Mutations in a minibinder against a Rhizobiaceae DNA breaking-rejoining protein

The target is a DNA breaking-rejoining protein from Rhizobiaceae.

Target sequence: MVLVGQQATAADKTVVVKFKPGARSTTVKGSLRGYDGVTYVIGANAGQAMSILFSPKNSSCYFNVTAPGAEEALFNGSTTGNEFSANLDASGNYEAQVYLMRNAARRNETCQYSMTVEIGG

Starting binder sequence: DEEDLVEDFEQFLEQVKANGQMDALANPDSPVARNFRRRFRRIRSRRMVRRILRFVRRNFSRRERRLIRRAMRQ

Predicted complex (target, then binder):
């Protein structure tokens, strides 16, 4: 159901999201093509709130969010859209995985995007 | 391109079904319904709509088709 199982043949990149001292939000920019994926690692603690605003230039480009240690995504952007917001139940490394939906990936489309991550109350 | 838009919309519907989110389509306040409306707004020709309705008839149950058509009216 989620894209993770389809990435066995694609190139993936991992980026650790870092906040400046005292900052509660940061914006990352990136791009990908075809079946490639980019995973953003976001450290957070139970009891915090996390929000992600995703701004792609390709309407078939989305992201999923997976909680620490979970096998399935807790948010699937391909059906629910470009905004994630949740009160976190677990501490650890959350993963935001950016990808193109299968048909756009097959067409070898490109996705340029920005992603704003906020952690706080 | 119109063929790509229709193809992507069809994939979206398949994904909603696969995720167990068909009832959410009928709820206009849901994120799934908002995303559906955003994508459907890009379907501008009668020919494209007819192709989508044929795809829906072939691939979705009577109940699911009712939910999709309700979402189309919103």
């Amino acid at each position: 159901m989620v894209l993770v199982g389809q990435q066995a043949t694609a190139a993936d990149k991992t980026v650790v999201v870092k906040f400046k001292p005292g900052a509660r939000s940061t914006t990352v920019k990136g791009s990908l093509r075809g079946y490639d994926g980019v995973t953003y690692v976001i450290g957070a603690n139970a009891g915090q709130a996390m929000s992600i605003l995703f701004s792609p230039k390709n309407s078939s480009c989305y992201f999923n969010v997976t909680a620490p240690g979970a096998e399935e995504a807790l948010f699937n952007g391909s059906t629910t859209g470009n905004e994630f917001s949740a009160n976190l139940d677990a501490s650890g490394n959350y993963e935001a995985q950016v990808y193109l939906m299968r048909n756009a990936a097959r067409r070898n489309e490109t996705c340029q995007y920005s992603m704003t991550v906020e952690i706080g109350g | 391109d119109e063929e790509d838009l229709v193809e992507d919309f069809e994939q979206f519907l398949e994904q909603v079904k696969a995720n167990g989110q068909m009832d959410a389509l009928a709820n206009p306040d849901s994120p799934v319904a908002r995303n559906f409306r955003r994508r459907f707004r890009r379907i501008r020709s009668r020919r494209m709509v007819r192709r989508i309705l044929r795809f829906v008839r072939r691939n979705f149950s009577r109940r699911e088709r009712r939910l999709i058509r309700r979402a189309m009216r919103q």

Every structure and effect reported here rests on a computed prediction of the interface, not on measurement.

The first mutant changes binder Glu7 to Thr and Arg39 to Trp. Glu7, in helix 1, forms salt bridges with target Arg106 and Arg107, while Arg39, in helix 3, lies against target Tyr62 and hydrogen-bonds to it. Predicted binding after these mutations is about the same, so the starting design remains the incumbent, the best so far. The backbone of Thr7 bonds to target Asn103, and Trp39 rests on target Met101. These contacts may offset the losses, which include a hydrogen bond between binder Asp8 and target Ser60.

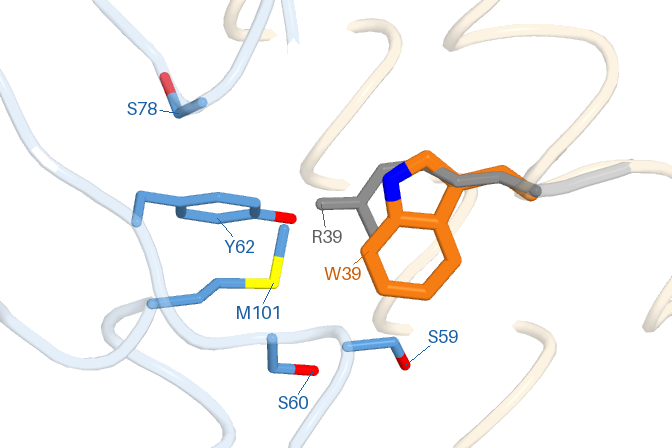
Arg39 to Trp, with the old side chain gray, the new one orange, and target Ser59, Ser60, Tyr62, Ser78 and Met101 blue. Dashes in these pictures mark polar contacts in a single prediction; the text follows the consensus of the predictions, so the two can differ.

Next come Asp8 to Gly in helix 1 and Arg42 to Ser in helix 3. Asp8 hydrogen-bonds to target Ser60 and pairs with target Arg107, and Arg42 bonds to target Ser59. What the mutations do to predicted binding is weaken it greatly. The binder can no longer be placed reliably. Lost polar contacts could be responsible, and glycine may also loosen the helix.

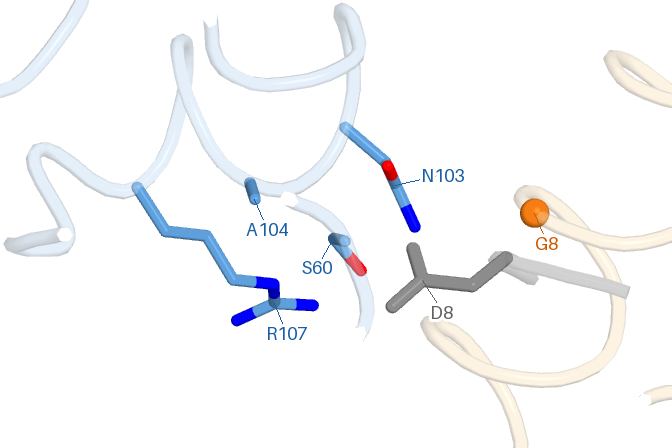
Asp8 to Gly, with target Ser60, Asn103, Ala104 and Arg107.

Val32 to Gln alters a helix 3 residue that only grazes target Thr79 and Thr80. Per the model, it severely impairs recognition of the target. No dependable binding geometry emerges. Such faint contacts do not explain the loss, though a longer, polar side chain may fit this spot poorly.

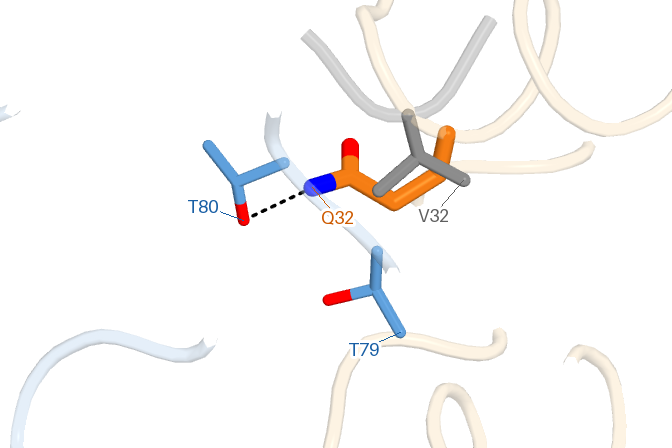
Val32 to Gln, beside target Thr79 and Thr80.

Binder Phe40, also in helix 3, has no lasting contact with the target. Change Phe40 to Trp and the result is a steep decline in predicted binding. The arrangement of the complex becomes uncertain. Interface contacts offer no explanation, but the larger ring might disturb the binder's own packing.

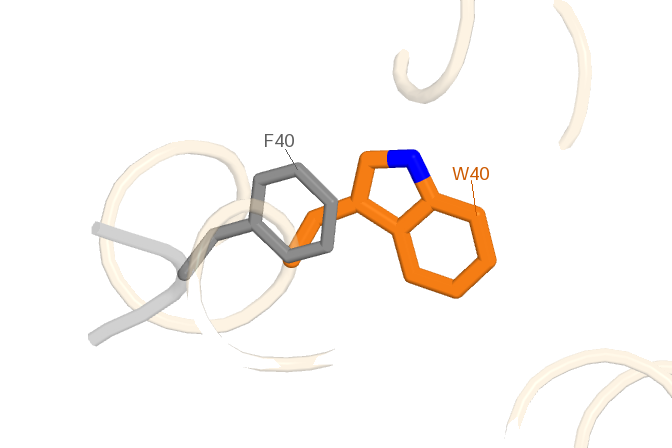
Phe40 to Trp, with no target residue near enough to be drawn.

Asp8 to Leu and Arg42 to His replace the side chains that engage target Ser60 and Arg107, and target Ser59, respectively. If both are introduced, the computed verdict is severe impairment. No trustworthy complex results. Leucine favors helices, so lost polar contacts are a likelier common cause for both mutants of this pair than glycine's flexibility.

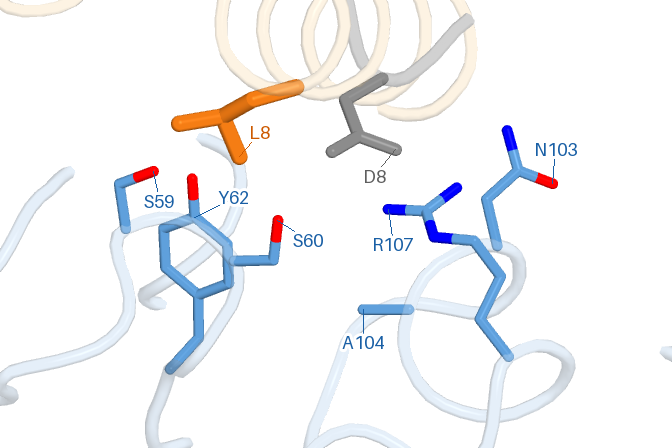
Asp8 to Leu, with target Ser59, Ser60, Tyr62, Asn103, Ala104 and Arg107.

Phe12 to Met and Glu14 to Asp both lie in helix 1, where Phe12 leans on target Thr79 and Glu14 brushes target Arg102. Modelled binding afterward is essentially unchanged, and the incumbent stays. Met12 lightly touches target Ser78, Thr79 and Met101, Asp14 makes no persistent contact, and binder Asn35 gains packing against target Thr80. An aromatic ring at position 12 seems dispensable.

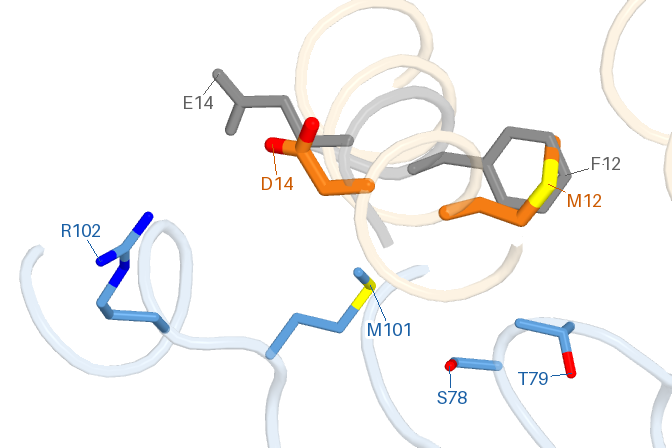
Phe12 to Met and Glu14 to Asp, with target Ser78, Thr79, Met101 and Arg102.

Another helix 1 mutant combines Glu7 to Asp with Gln15 to Glu. Glu7 pairs with target Arg106 and Arg107, and Gln15 sits against target Thr79. Per the model, the combination greatly enhances recognition, and it becomes the incumbent. Asp7 gives up the salt bridges and bonds through its backbone to target Asn103, while Glu15 hydrogen-bonds to target Ser78. A carboxylate is a good acceptor and may suit this polar patch, but neither mutation is tested alone.

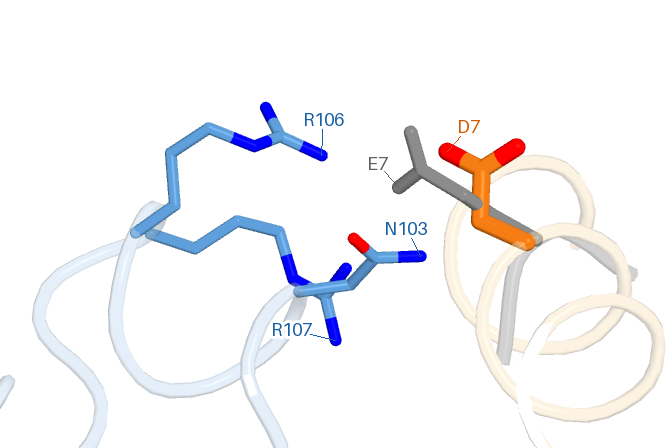
Glu7 to Asp, with target Asn103, Arg106 and Arg107.

Asp7 to Leu, Asp8 to Lys and Pro31 to Phe arrive together. Asp7 bonds to target Asn103, Asp8 engages target Ser60 and Arg107, and Pro31, in helix 3, rests on target Thr80. Introduce all three and predicted binding falls sharply. The binder finds no convincing placement. Repulsion between Lys8 and target Arg107 is one plausible contributor.

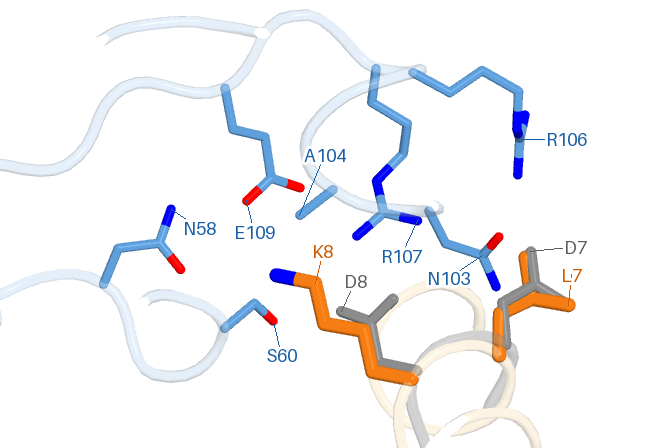
Asp8 to Lys and Asp7 to Leu, laid onto the earlier design's pose near target Ser60, Asn103, Arg106 and Arg107.

The next mutant carries Asp7 to Asn, Gln11 to Tyr and Asn35 to Phe. Asp7 and Gln11, in helix 1, both bond to target Asn103, and Gln11 also lies along target Met101 and Arg102. Asn35, in helix 3, bonds to the target backbone at Ser78 and Thr79. With these mutations, the predicted verdict is much poorer binding. Asn7 only skims Asn103, Tyr11 keeps the packing without the hydrogen bonds, and Phe35 covers target Tyr62 and Ser78 through Gly81. Aromatic bulk is apparently no substitute for well-aimed hydrogen bonds here.

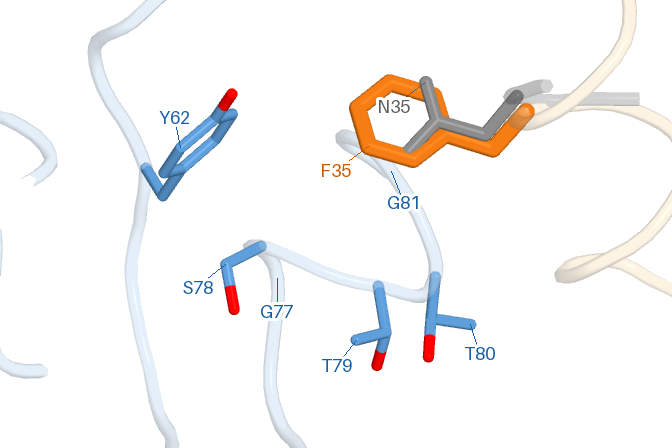
Asn35 to Phe, with target Tyr62 and Gly77 through Gly81.

Glu14 to Ile, Gln21 to Met and Arg39 to Met span three helices. In the incumbent, Glu14 forms a salt bridge with target Arg102, Gln21 in helix 2 bonds to target Thr79, and Arg39 bonds to target Tyr62. Expected binding after the mutations is greatly reduced. Ile14 loses steady contact, and the methionines merely graze the target. Binder Asp8 gains contact with target Met101, but binder Asn35 loses its bond to the Thr79 backbone. The combined loss of polar links probably accounts for the drop.

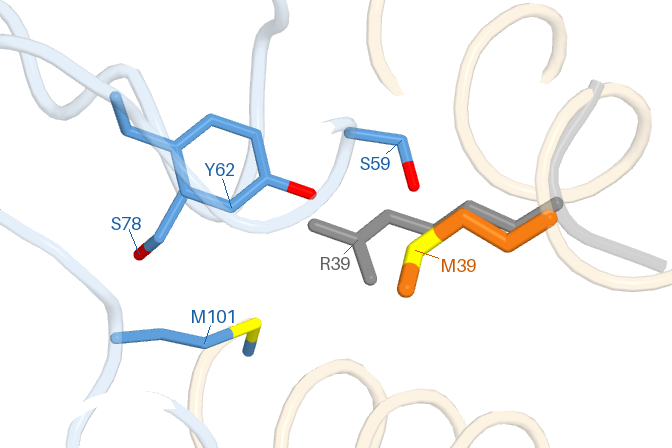
Arg39 to Met, with target Ser59, Tyr62, Ser78 and Met101.

Asn19 to Gln lengthens a helix 1 side chain that hydrogen-bonds to target Thr79. What this does to predicted binding is leave it much as it is, and the incumbent stands. Gln19 only brushes target Asn76 and Thr79. Binder Glu15 shifts its bond from target Ser78 to Asn76 and settles against Thr79, while binder Gln11 adds packing with target Asn103. Gains and losses seem to cancel.

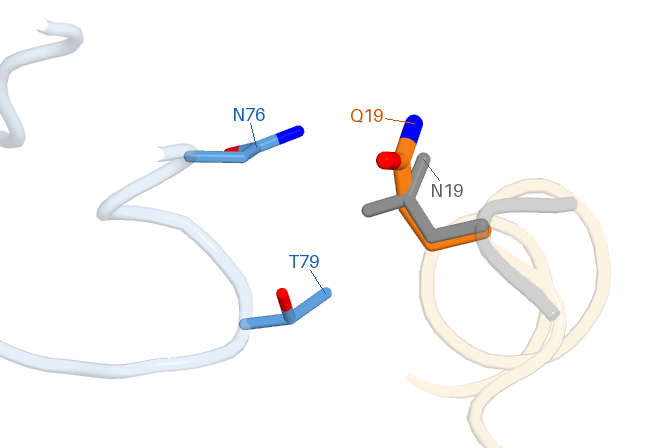
Asn19 to Gln, beside target Asn76 and Thr79.

Gln11 to Asp, Asn19 to Gln and Asn35 to Arg follow. On the target, Gln11 contacts Met101 through Asn103, Asn19 bonds to Thr79, and Asn35 holds the backbone of Ser78 and Thr79. Per the model, the set strongly impairs recognition. No reliable complex is obtained. Since Asn19 to Gln is neutral alone, suspicion falls on the shorter reach of Asp11 or the bulk and charge of Arg35.

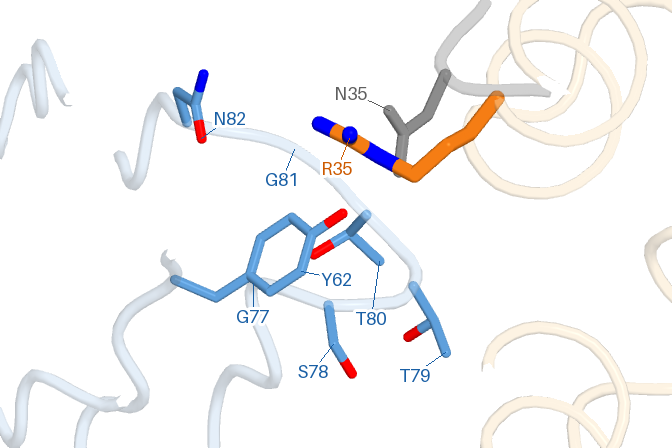
Asn35 to Arg, with target Tyr62 and Gly77 through Asn82.

Asp8 to Asn keeps the shape but removes the charge of the residue facing target Ser60 and Arg107. Make this one mutation and a large decline in computed binding follows. Asn8 still bonds to Ser60 and adds a bond to target Asn103, but the salt bridge is gone. The negative charge therefore appears essential, consistent with the glycine, leucine and lysine mutants.

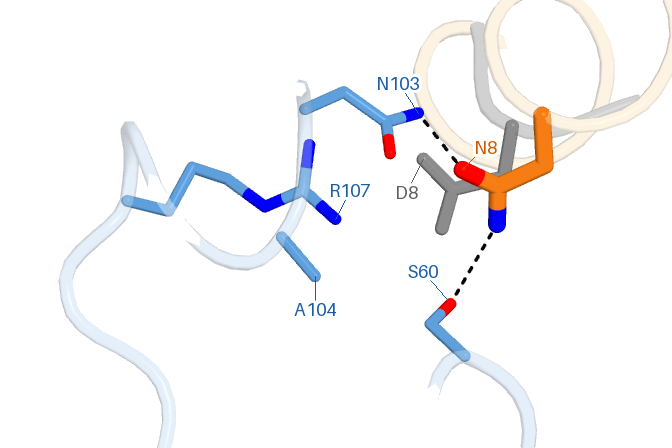
Asp8 to Asn, with target Ser60, Asn103, Ala104 and Arg107.

Asp8 to Gln is combined with Glu15 to Ile and Pro31 to Leu. On the target, Asp8 meets Ser60 and Arg107, Glu15 bonds to Ser78, and Pro31 touches Thr80. If these are introduced, the modelled verdict is heavy impairment. The binder's position is left unresolved. Losing the charge at position 8 could suffice, so little can be concluded about the other two sites.

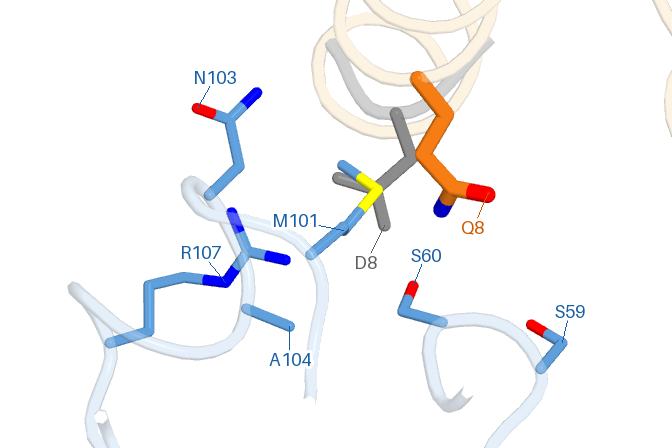
Asp8 to Gln, with target Ser59, Ser60, Met101, Asn103, Ala104 and Arg107.

Asp7 to Glu restores a starting residue, alongside Arg39 to Asn. The Asp7 backbone bonds to target Asn103, and Arg39 both bonds to and lies against target Tyr62. Predicted binding after the pair is reduced. Glu7 keeps the backbone bond and regains a salt bridge with target Arg107, Asn39 scarcely reaches Tyr62, and binder Asn35 adds contact with target Gly81. Either mutation could be responsible, and an extra salt bridge evidently guarantees no gain.

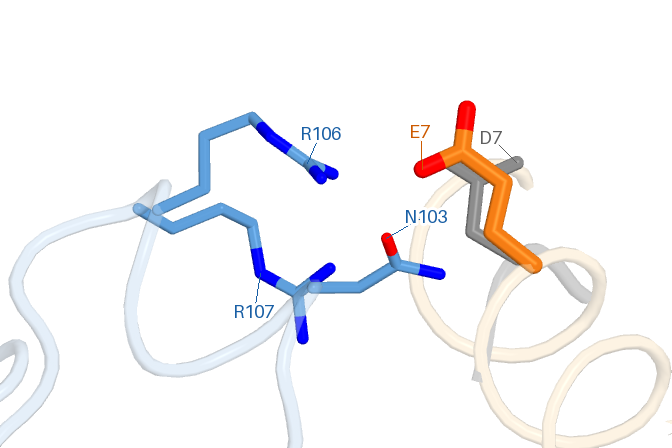
Asp7 to Glu, with target Asn103, Arg106 and Arg107.

Phe12 to Tyr and Gln21 to Ile alter two partners of target Thr79, while Arg39 to Tyr alters a partner of target Tyr62. Their effect on predicted binding is to weaken it drastically. No credible placement remains to show why. Isoleucine cannot supply the side-chain hydrogen bond of Gln21, and the tyrosines may crowd the interface.

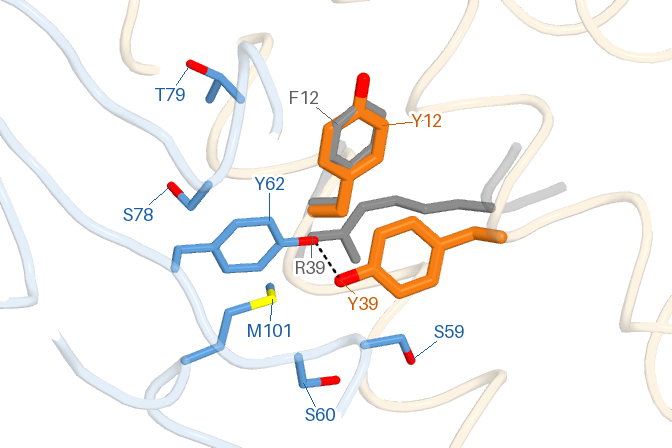
Arg39 to Tyr and Phe12 to Tyr, with target Ser59, Ser60, Tyr62, Ser78, Thr79 and Met101.

Gln11 to Glu puts a charge on a side chain that lies along target Met101 and Arg102 and bonds to target Asn103. Per the model, this enhances recognition, and the mutant becomes the incumbent. Glu11 retains those contacts, adding packing against Asn103 and a bond to the Arg102 backbone, while binder Arg39 gains a bond to target Ser60. A carboxylate with glutamine's reach probably suits these backbone amides and the nearby positive charge, whereas aspartate may fall short.

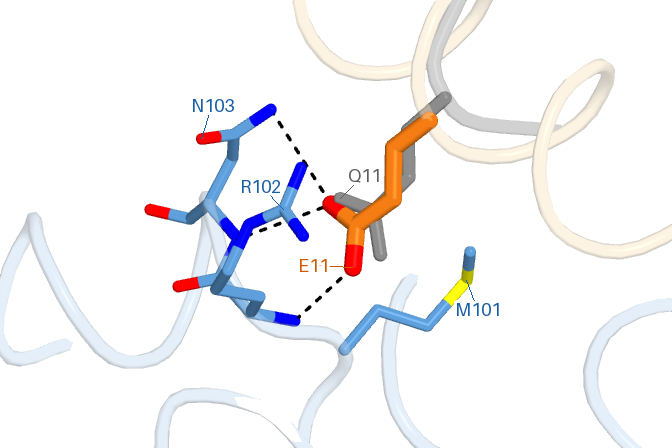
Gln11 to Glu, with target Met101, Arg102 and Asn103.

Asn19 to Gln, Arg39 to Asn and Ala71 to Leu are made together. Asn19 now rests on target Asn76, Arg39 contacts target Ser59, Ser60, Tyr62 and Met101, and Ala71, in helix 5, has no stable target contact. Introduce the three and predicted binding improves, giving a new incumbent. Gln19 lies against target Asn76 and Thr79, Asn39 only grazes Tyr62, and Leu71 stays out of steady contact. Binder Glu15 gains a bond to Asn76 and packing with Thr79, binder Arg42 bonds to Ser59, and binder Glu14 loses its salt bridge to target Arg102. A closer fit around Asn76 and Thr79 may outweigh the losses, but no single mutation can be credited.

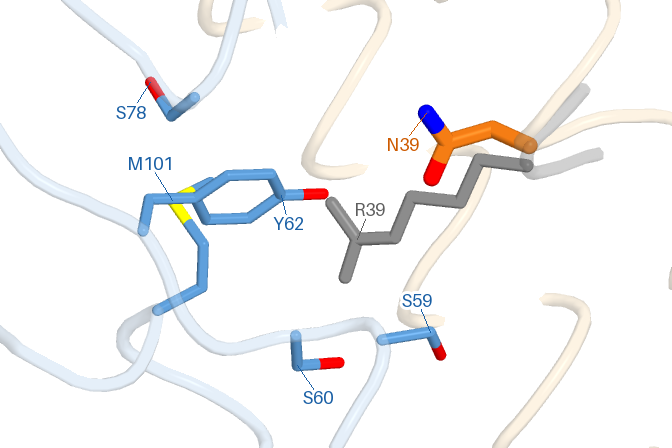
Arg39 to Asn, with target Ser59, Ser60, Tyr62, Ser78 and Met101.

This incumbent is the best design overall, with a confidently modelled interface and far better predicted binding than the start. It carries Glu7 to Asp, Gln11 to Glu, Gln15 to Glu, Asn19 to Gln, Arg39 to Asn and Ala71 to Leu.

Final binder sequence: DEEDLVDDFEEFLEEVKAQGQMDALANPDSPVARNFRRNFRRIRSRRMVRRILRFVRRNFSRRERRLIRRLMRQ

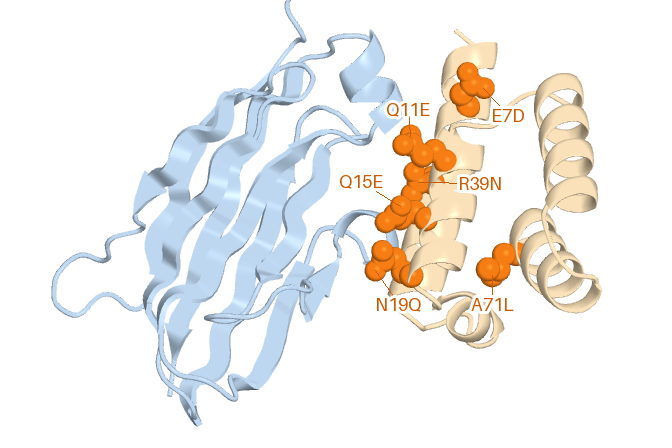
The final complex, with the target pale blue, the binder pale orange, and side chains that differ from the start as orange spheres.

The predictions favor an acidic face on binder helix 1, set against the target from Met101 to Arg107. The clearest evidence is for Asp8, which pairs with target Arg107, and Glu11, which bonds to the target backbone at Arg102 and Asn103 and, in the final design, forms a salt bridge with Arg102. Binder Asp4 also pairs with Arg107, whereas position 7 appears not to need a salt bridge.

Around target Asn76 to Gly81, the predictions favor hydrogen-bonding side chains at binder Glu15, Gln21 and Asn35, supported by packing from Phe12, Val16, Gln19 and Pro31. Binder Arg42 adds a bond to target Ser59. These preferences are less certain, since they rest largely on modelled contacts and combined mutations. Binder position 39 can do without arginine in some backgrounds.

The predictions argue against removing the negative charge at binder position 8, placing glutamine at 32, or enlarging Phe40 to tryptophan. More tentatively, they disfavor trading the hydrogen-bonding residues at binder positions 11, 21 and 35 for bulky or hydrophobic ones.